Q: What is the target, and where does the binder sit?

A: It is the beta subunit of R-phycoerythrin (cpeB) from Prochlorococcus marinus subsp. pastoris. The binder, a nanobody, sits on a helical surface and an adjoining loop.

Q: Here is the target: MTVSKSNQILSNDRDLENISNKNIEDIKEFINTANSRLDAIDSITNNSHAIAADAVTAMICENQDSVNTKISLDTTNKMSVCLRDGEIILRIVSYLLISDDESVLSKNCLKDLKNTYLALGVPLKNAIRVFELMRDATISDLKSTVNSMKGEKEFLSDLISNTEFQFERIINLLR

And the starting nanobody: QLQLVESGGGLVQPGGSLRLSCEASGFTFSSYTMGWYRQAPGKQRELVAFISTGGSTNYADSVKGRFTISRDNAKNTVYLQMNSLRPEDTAIYYCATYTWEGYTFFDYWGKGTPVTVSS

Backbone model:
Amino acid sequence: MTVSKSNQILSNDRDLENISNKNIEDIKEFINTANSRLDAIDSITNNSHAIAADAVTAMICENQDSVNTKISLDTTNKMSVCLRDGEIILRIVSYLLISDDESVLSKNCLKDLKNTYLALGVPLKNAIRVFELMRDATISDLKSTVNSMKGEKEFLSDLISNTEFQFERIINLLR
Amino acid sequence: QLQLVESGGGLVQPGGSLRLSCEASGFTFSSYTMGWYRQAPGKQRELVAFISTGGSTNYADSVKGRFTISRDNAKNTVYLQMNSLRPEDTAIYYCATYTWEGYTFFDYWGKGTPVTVSS
Repeated sequence: MTVSKSNQILSNDRDLENISNKNIEDIKEFINTANSRLDAIDSITNNSHAIAADAVTAMICENQDSVNTKISLDTTNKMSVCLRDGEIILRIVSYLLISDDESVLSKNCLKDLKNTYLALGVPLKNAIRVFELMRDATISDLKSTVNSMKGEKEFLSDLISNTEFQFERIINLLR
Repeated sequence: QLQLVESGGGLVQPGGSLRLSCEASGFTFSSYTMGWYRQAPGKQRELVAFISTGGSTNYADSVKGRFTISRDNAKNTVYLQMNSLRPEDTAIYYCATYTWEGYTFFDYWGKGTPVTVSS
């Protein structure tokens, strides 16, 4: 017992200095990474309308071989539902990227999405395509925001993988 | 307010190349789905190509393999590289986007840039 303490005493000053410096540097790294991650995720929330609206627009454009300037009011009304839901989905994805609290998915706002779209006449394959385009645009936004930051390699890869995972779960609700 | 300004059109011989540019200007807008459309005399305006914010591209069958759409988000500019041009590519080329202001759908168009492919 006492021999173990004297060995600890002999190394304590150097071990405490090394531990203290490493711990401070580890805490600084954690804080910088957390702030950068939050800034990237906050960009998704701040851009949620633009991301969702652009995805709906791109899906509409993909489904036309020639421009029909008469995009029907019925089509735009149905797709405005996808736009509103897309904004909500982007907020939910942002929440899931910050936390592991999956209870937000089970709180019923998304559970009945397929049946809601069938009842409203929203084509399921068009809604799936919108959410795929939103996933791609969200990843592009994450890359753009993080590339203006230091230390982005590993945490960006984790953000992208998690984003793909969360979108795949949501898209599967429509399949 | 959003404005779209096309440039790079002109007269070119068959088999030649042109590069069209479209510069978007407006506050708060970081990126749109951007498209190139064309209208030959007496014909309906038709989609040529579009590019989404995520970089996904789509081309009309008549231009696949000859035309390439690209974007530079830092410059708010979309490009159309047109190679192996044919007389049937003669048209006014428009830069355009469809947007949502809130939940209302709008279209925005440039004034167009004429392209003539003739010997």

How should I read the results?

A: The structures are computed, so every effect on binding is a prediction rather than a measurement. Numbering is sequential along each chain, not by an antibody scheme. Each variant is built on and compared with the incumbent, the best design so far.

Q: What do T99I and F105L do in CDR3?

A: The modelled interaction gets slightly stronger, making this the incumbent. Position 99 makes no lasting contact either way. Phe105 lies against target Ile60, Ile71 and Thr76, whereas the smaller Leu105 keeps only Ile71. Framework Tyr37 gains contacts with target Gln64 and Thr69, which may compensate, but neither swap can be credited alone.

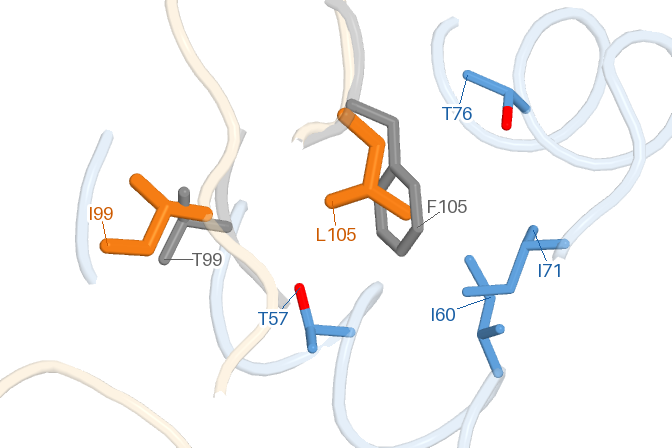
F105L and T99I with target Thr57, Ile60, Ile71 and Thr76, showing old side chains in gray, new in orange and target residues in blue. Dashes in these pictures mark polar contacts in a single prediction; the text goes by what most predictions agree on, which may be fewer bonds.

Q: What about I99T with E101K?

A: Predicted binding is about the same, and the incumbent stays. Neither CDR3 position engages the target before or after, which may be why a charge reversal is tolerated.

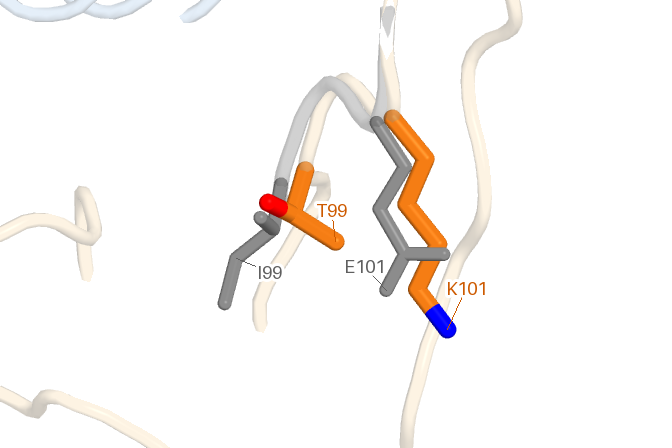
I99T and E101K, with no target residue near enough to draw.

Q: And I99T with D107Q?

A: This variant is expected to be a weaker binder. In CDR3, Asp107 has no stable contact, and the uncharged Gln107 only grazes target Thr69. The contacts do not explain the loss.

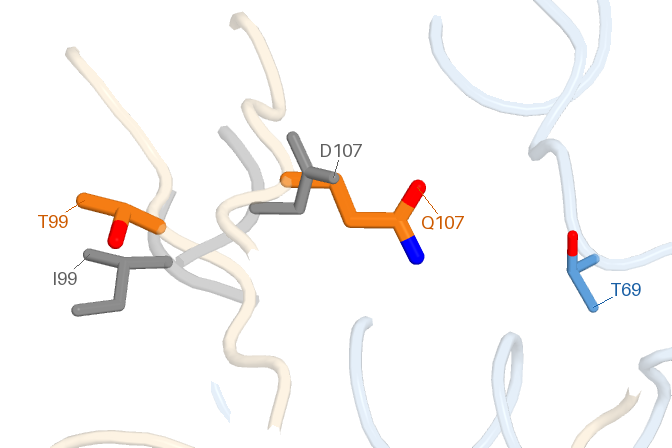
D107Q and I99T with target Thr69.

Q: How do G35T and I99T fare?

A: The calculation strongly disfavors them and finds no reliable binding arrangement. Gly35 in CDR1 has no steady target contact, but a branched side chain there might crowd its neighbors.

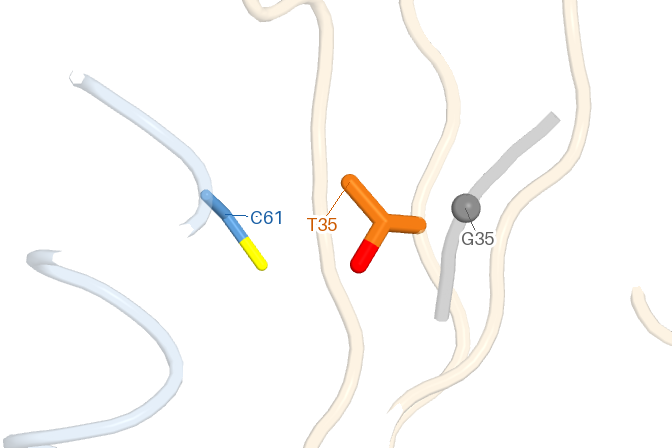
G35T with target Cys61.

Q: What happens with S52T and I99T?

A: The modelled interaction is essentially unchanged. In CDR2, serine and threonine both just brush target Asp54 and Ala58, so the added methyl seems to find little to do.

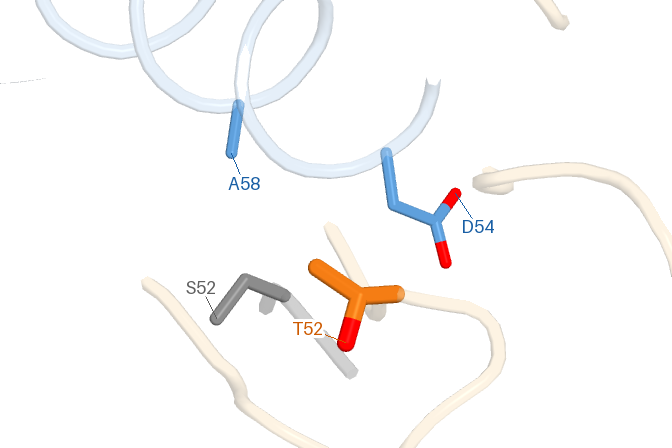
S52T with target Asp54 and Ala58.

Q: And Y32H with I99T?

A: The pair is favored by the calculation and becomes the incumbent, which now differs from the start by Y32H and F105L. His32 in CDR1 skims target Asp54 just as tyrosine does, and position 99 stays out of contact, so the gain has no evident structural cause.

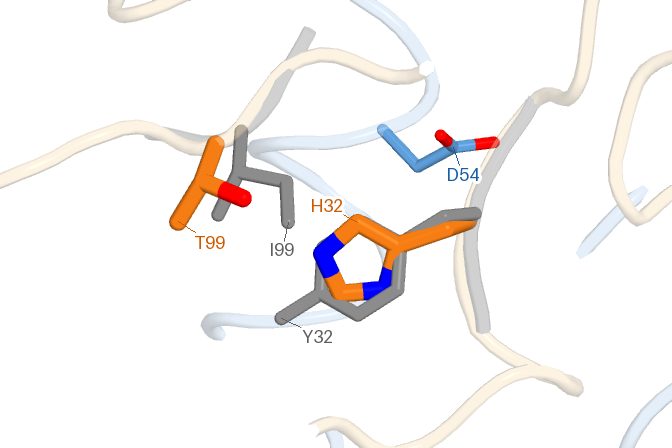
Y32H and I99T with target Asp54.

Q: What comes of H32Y with D107E?

A: The modelled interaction gets weaker. Position 32 still grazes target Asp54, and neither acid at 107 holds a contact. Framework Leu47 loses its backbone hydrogen bond to target Ser66, which may loosen the hold on the loop.

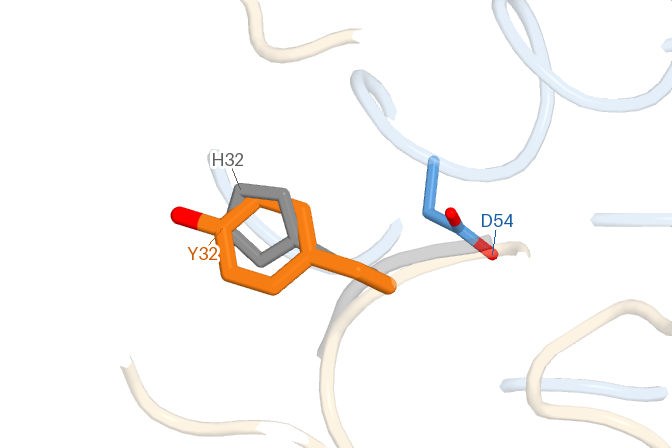
H32Y with target Asp54.

Q: And H32Y with Y98H?

A: This is expected to be a much weaker binder. Tyr98 in CDR3 rests against target Thr57, Cys61 and Ile71 and hydrogen-bonds to Gln64. His98 touches only target Val67, while Tyr32 makes no lasting contact. The smaller ring plausibly fails to span helix and loop, though the paired swaps leave the cause uncertain.

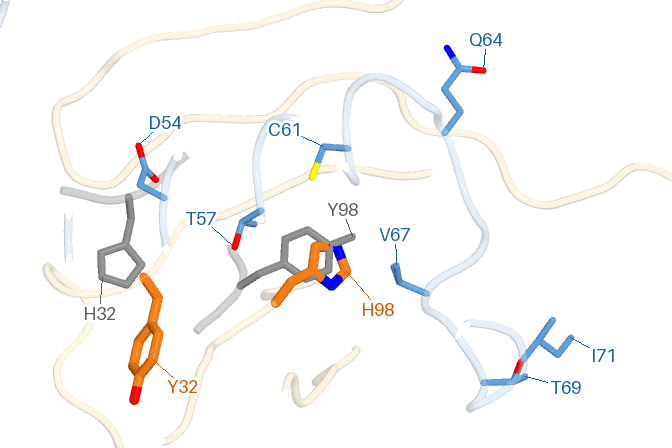
Y98H and H32Y with target Asp54, Thr57, Cys61, Gln64, Val67 and Ile71.

Q: What about T33Y and F50N?

A: They are heavily disfavored by the calculation, with no dependable placement on the target. In the incumbent, Thr33 in CDR1 hydrogen-bonds to target Asp54, and Phe50 in CDR2 covers target Cys61 and Glu62. Added bulk at 33, lost aromatic surface at 50, or both could be responsible.

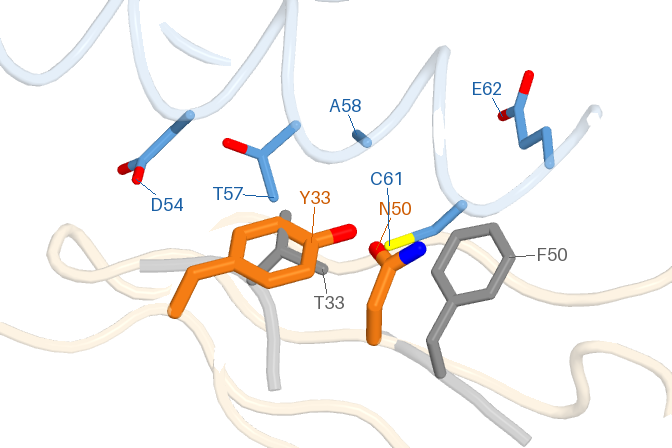
T33Y and F50N with target Asp54, Thr57, Ala58, Cys61 and Glu62.

Q: How about S30D with H32Y?

A: The modelled interaction probably gets weaker. Unlike serine, Asp30 in CDR1 reaches target His49 and Ala50, hydrogen-bonding to the histidine, while position 32 still skims target Asp54. However, binder Thr53 loses packing and a hydrogen bond with Asp54, and binder Leu47 loses its bond to target Ser66. The new contacts may come at the expense of existing ones.

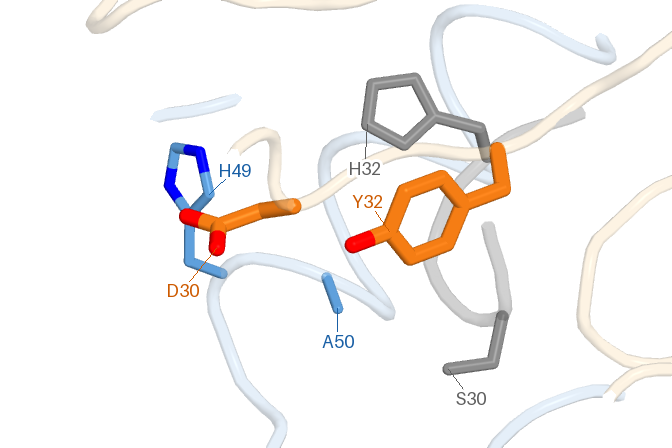
S30D and H32Y with target His49 and Ala50, the old binder overlaid on the new pose.

Q: And H32Y with T97A?

A: The calculation slightly favors this variant, so the incumbent now carries T97A and F105L, with Tyr32 restored. Tyr32 lacks histidine's faint touch on target Asp54, and CDR3 position 97 has no steady contact either way, suggesting an indirect effect. Binder Thr33 trades hydrogen bonding to target Asp54 for packing against Thr57, and binder Arg45 and Ser52 settle against target Val67 and Asp54, respectively.

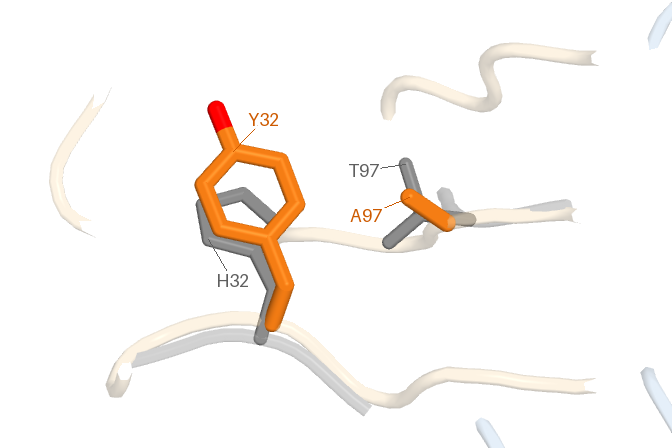
H32Y and T97A, with the old binder overlaid on the new pose and no target residue near enough to draw.

Q: What do T33S and A97T do?

A: A far weaker binder is expected, and its position on the target becomes uncertain. Thr33 leans on target Thr57, and serine lacks a methyl group that may support this fit. Ala97 has no lasting contact, but its reversion could also contribute.

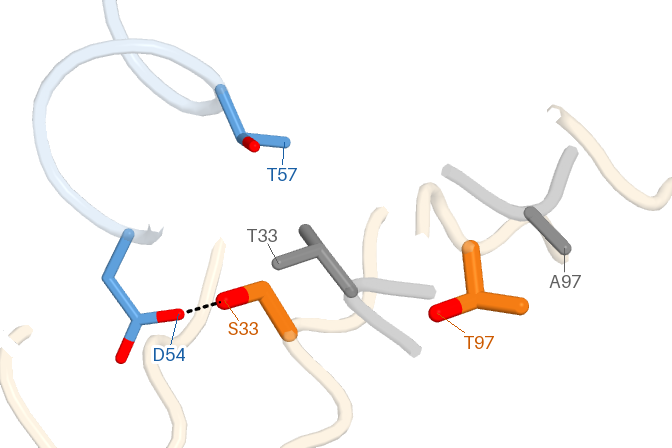
T33S and A97T with target Asp54 and Thr57.

Q: What about F50W and G54R?

A: The modelled interaction gets stronger, and both CDR2 swaps join the incumbent. Trp50 keeps phenylalanine's contacts with target Ala58, Cys61 and Glu62, reaches Leu133 and hydrogen-bonds to Glu62. Binder Arg54 retains glycine's backbone bond to target Asp54 and adds a salt bridge to target Asp141. A larger ring bearing a donor and a positive charge both seem suited to this acidic patch, though their contributions cannot be separated.

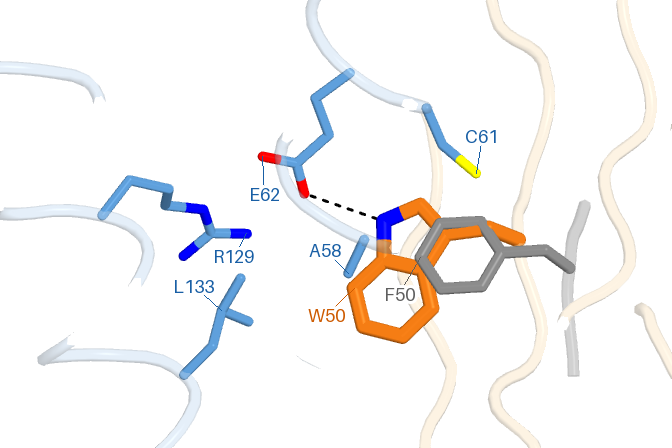
F50W with target Ala58, Cys61, Glu62, Arg129 and Leu133.

Q: And Y98Q alone?

A: It is strongly disfavored by the calculation. Gln98 keeps target Thr57 but gives up Cys61 and Ile71, and binder Tyr37 loses its hydrogen bond to the Cys61 backbone. This swap isolates Tyr98 and, consistent with the histidine variant, suggests that its broad ring matters.

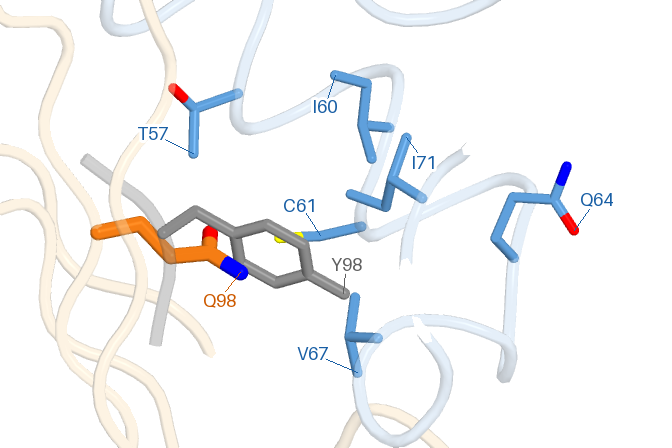
Y98Q with target Thr57, Ile60, Cys61, Gln64, Val67 and Ile71.

Q: How do F27S and D107E fare?

A: Predicted binding holds level, so the incumbent remains. Position 27 in CDR1 has no steady contact either way. In this incumbent, Asp107 lies against target Lys70 and Ile71 and hydrogen-bonds to both. Glu107 preserves the charge and all but the Lys70 bond, which may be why it is tolerated here.

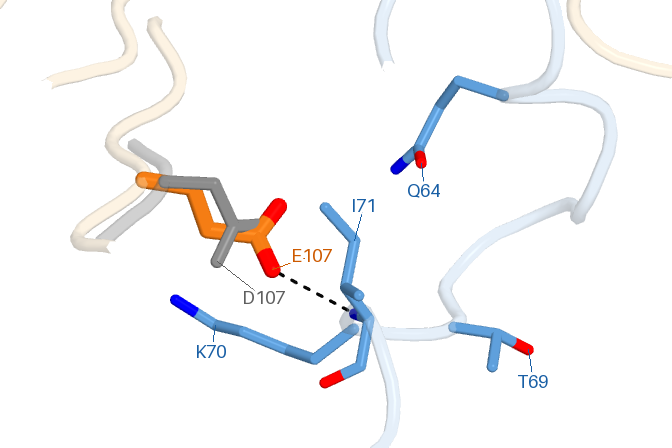
D107E with target Gln64, Thr69, Lys70 and Ile71.

Q: What does S52V do?

A: The calculation shows no clear preference, and the swap is not kept. Valine sits against target Asp54 as serine does, suggesting that the hydroxyl is dispensable.

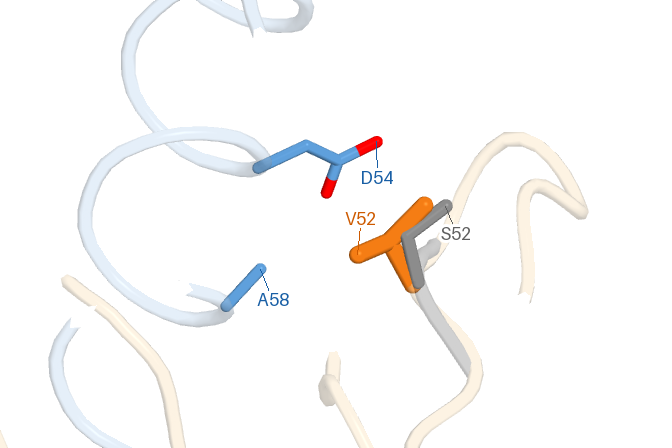
S52V with target Asp54 and Ala58.

Q: And S52V together with D107E?

A: Expected binding is again about the same. Val52 still meets target Asp54, while Glu107 stays against target Lys70 and Ile71, exchanging a hydrogen bond to Lys70 for one to Gln64. The contacts appear to shift without net benefit.

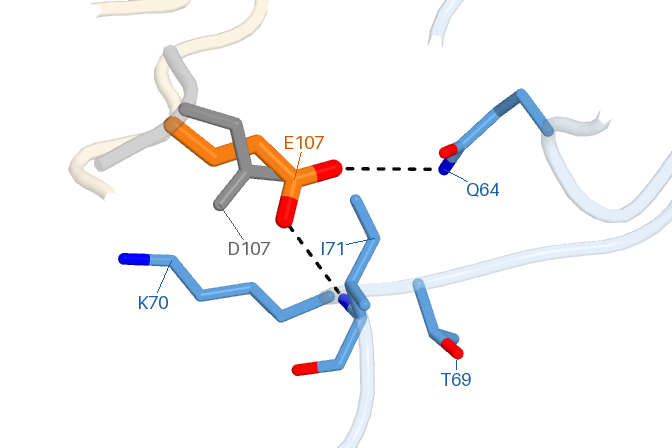
D107E with target Gln64, Thr69, Lys70 and Ile71.

Q: Which design is best overall?

A: The incumbent carrying F50W, G54R, T97A and F105L. It is expected to be a much stronger binder than the start, and its interface is modelled with confidence.

Its sequence is: QLQLVESGGGLVQPGGSLRLSCEASGFTFSSYTMGWYRQAPGKQRELVAWISTRGSTNYADSVKGRFTISRDNAKNTVYLQMNSLRPEDTAIYYCAAYTWEGYTLFDYWGKGTPVTVSS

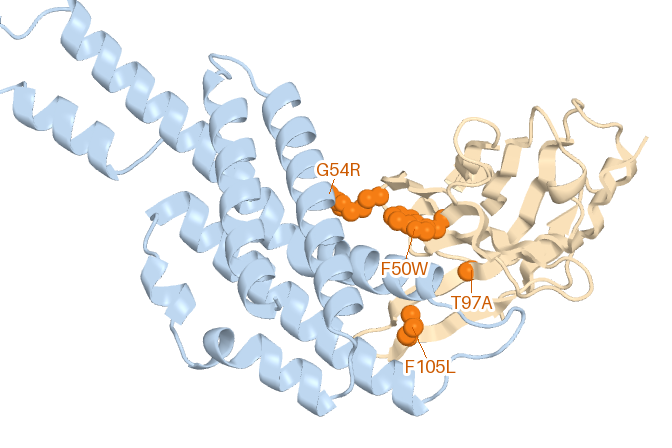
The final complex, with the target pale blue, the binder pale orange and side chains that differ from the start as orange spheres.

Q: What does this target want from a binder?

A: The predictions favor aromatic side chains along its helices. Binder Tyr98, against target Thr57, Cys61 and Ile71, has the clearest support. Binder Trp50 and Arg54 are favored as a pair, offering a donor to target Glu62 and a positive charge to Asp141. Binder Trp100 and Tyr103 cover the area around target Leu83, although no variant tests them.

Along the target loop, the favored model uses framework Tyr37, Arg45 and Trp109, plus an acid at binder position 107. Binder position 52 accepts serine, threonine or valine, while Ala97 and Leu105 each come with slight predicted gains in paired swaps.

The predictions argue against smaller polar replacements for Tyr98. They also favor keeping binder Thr33, Gly35 and an aromatic ring at 50, though that evidence comes only from combined swaps.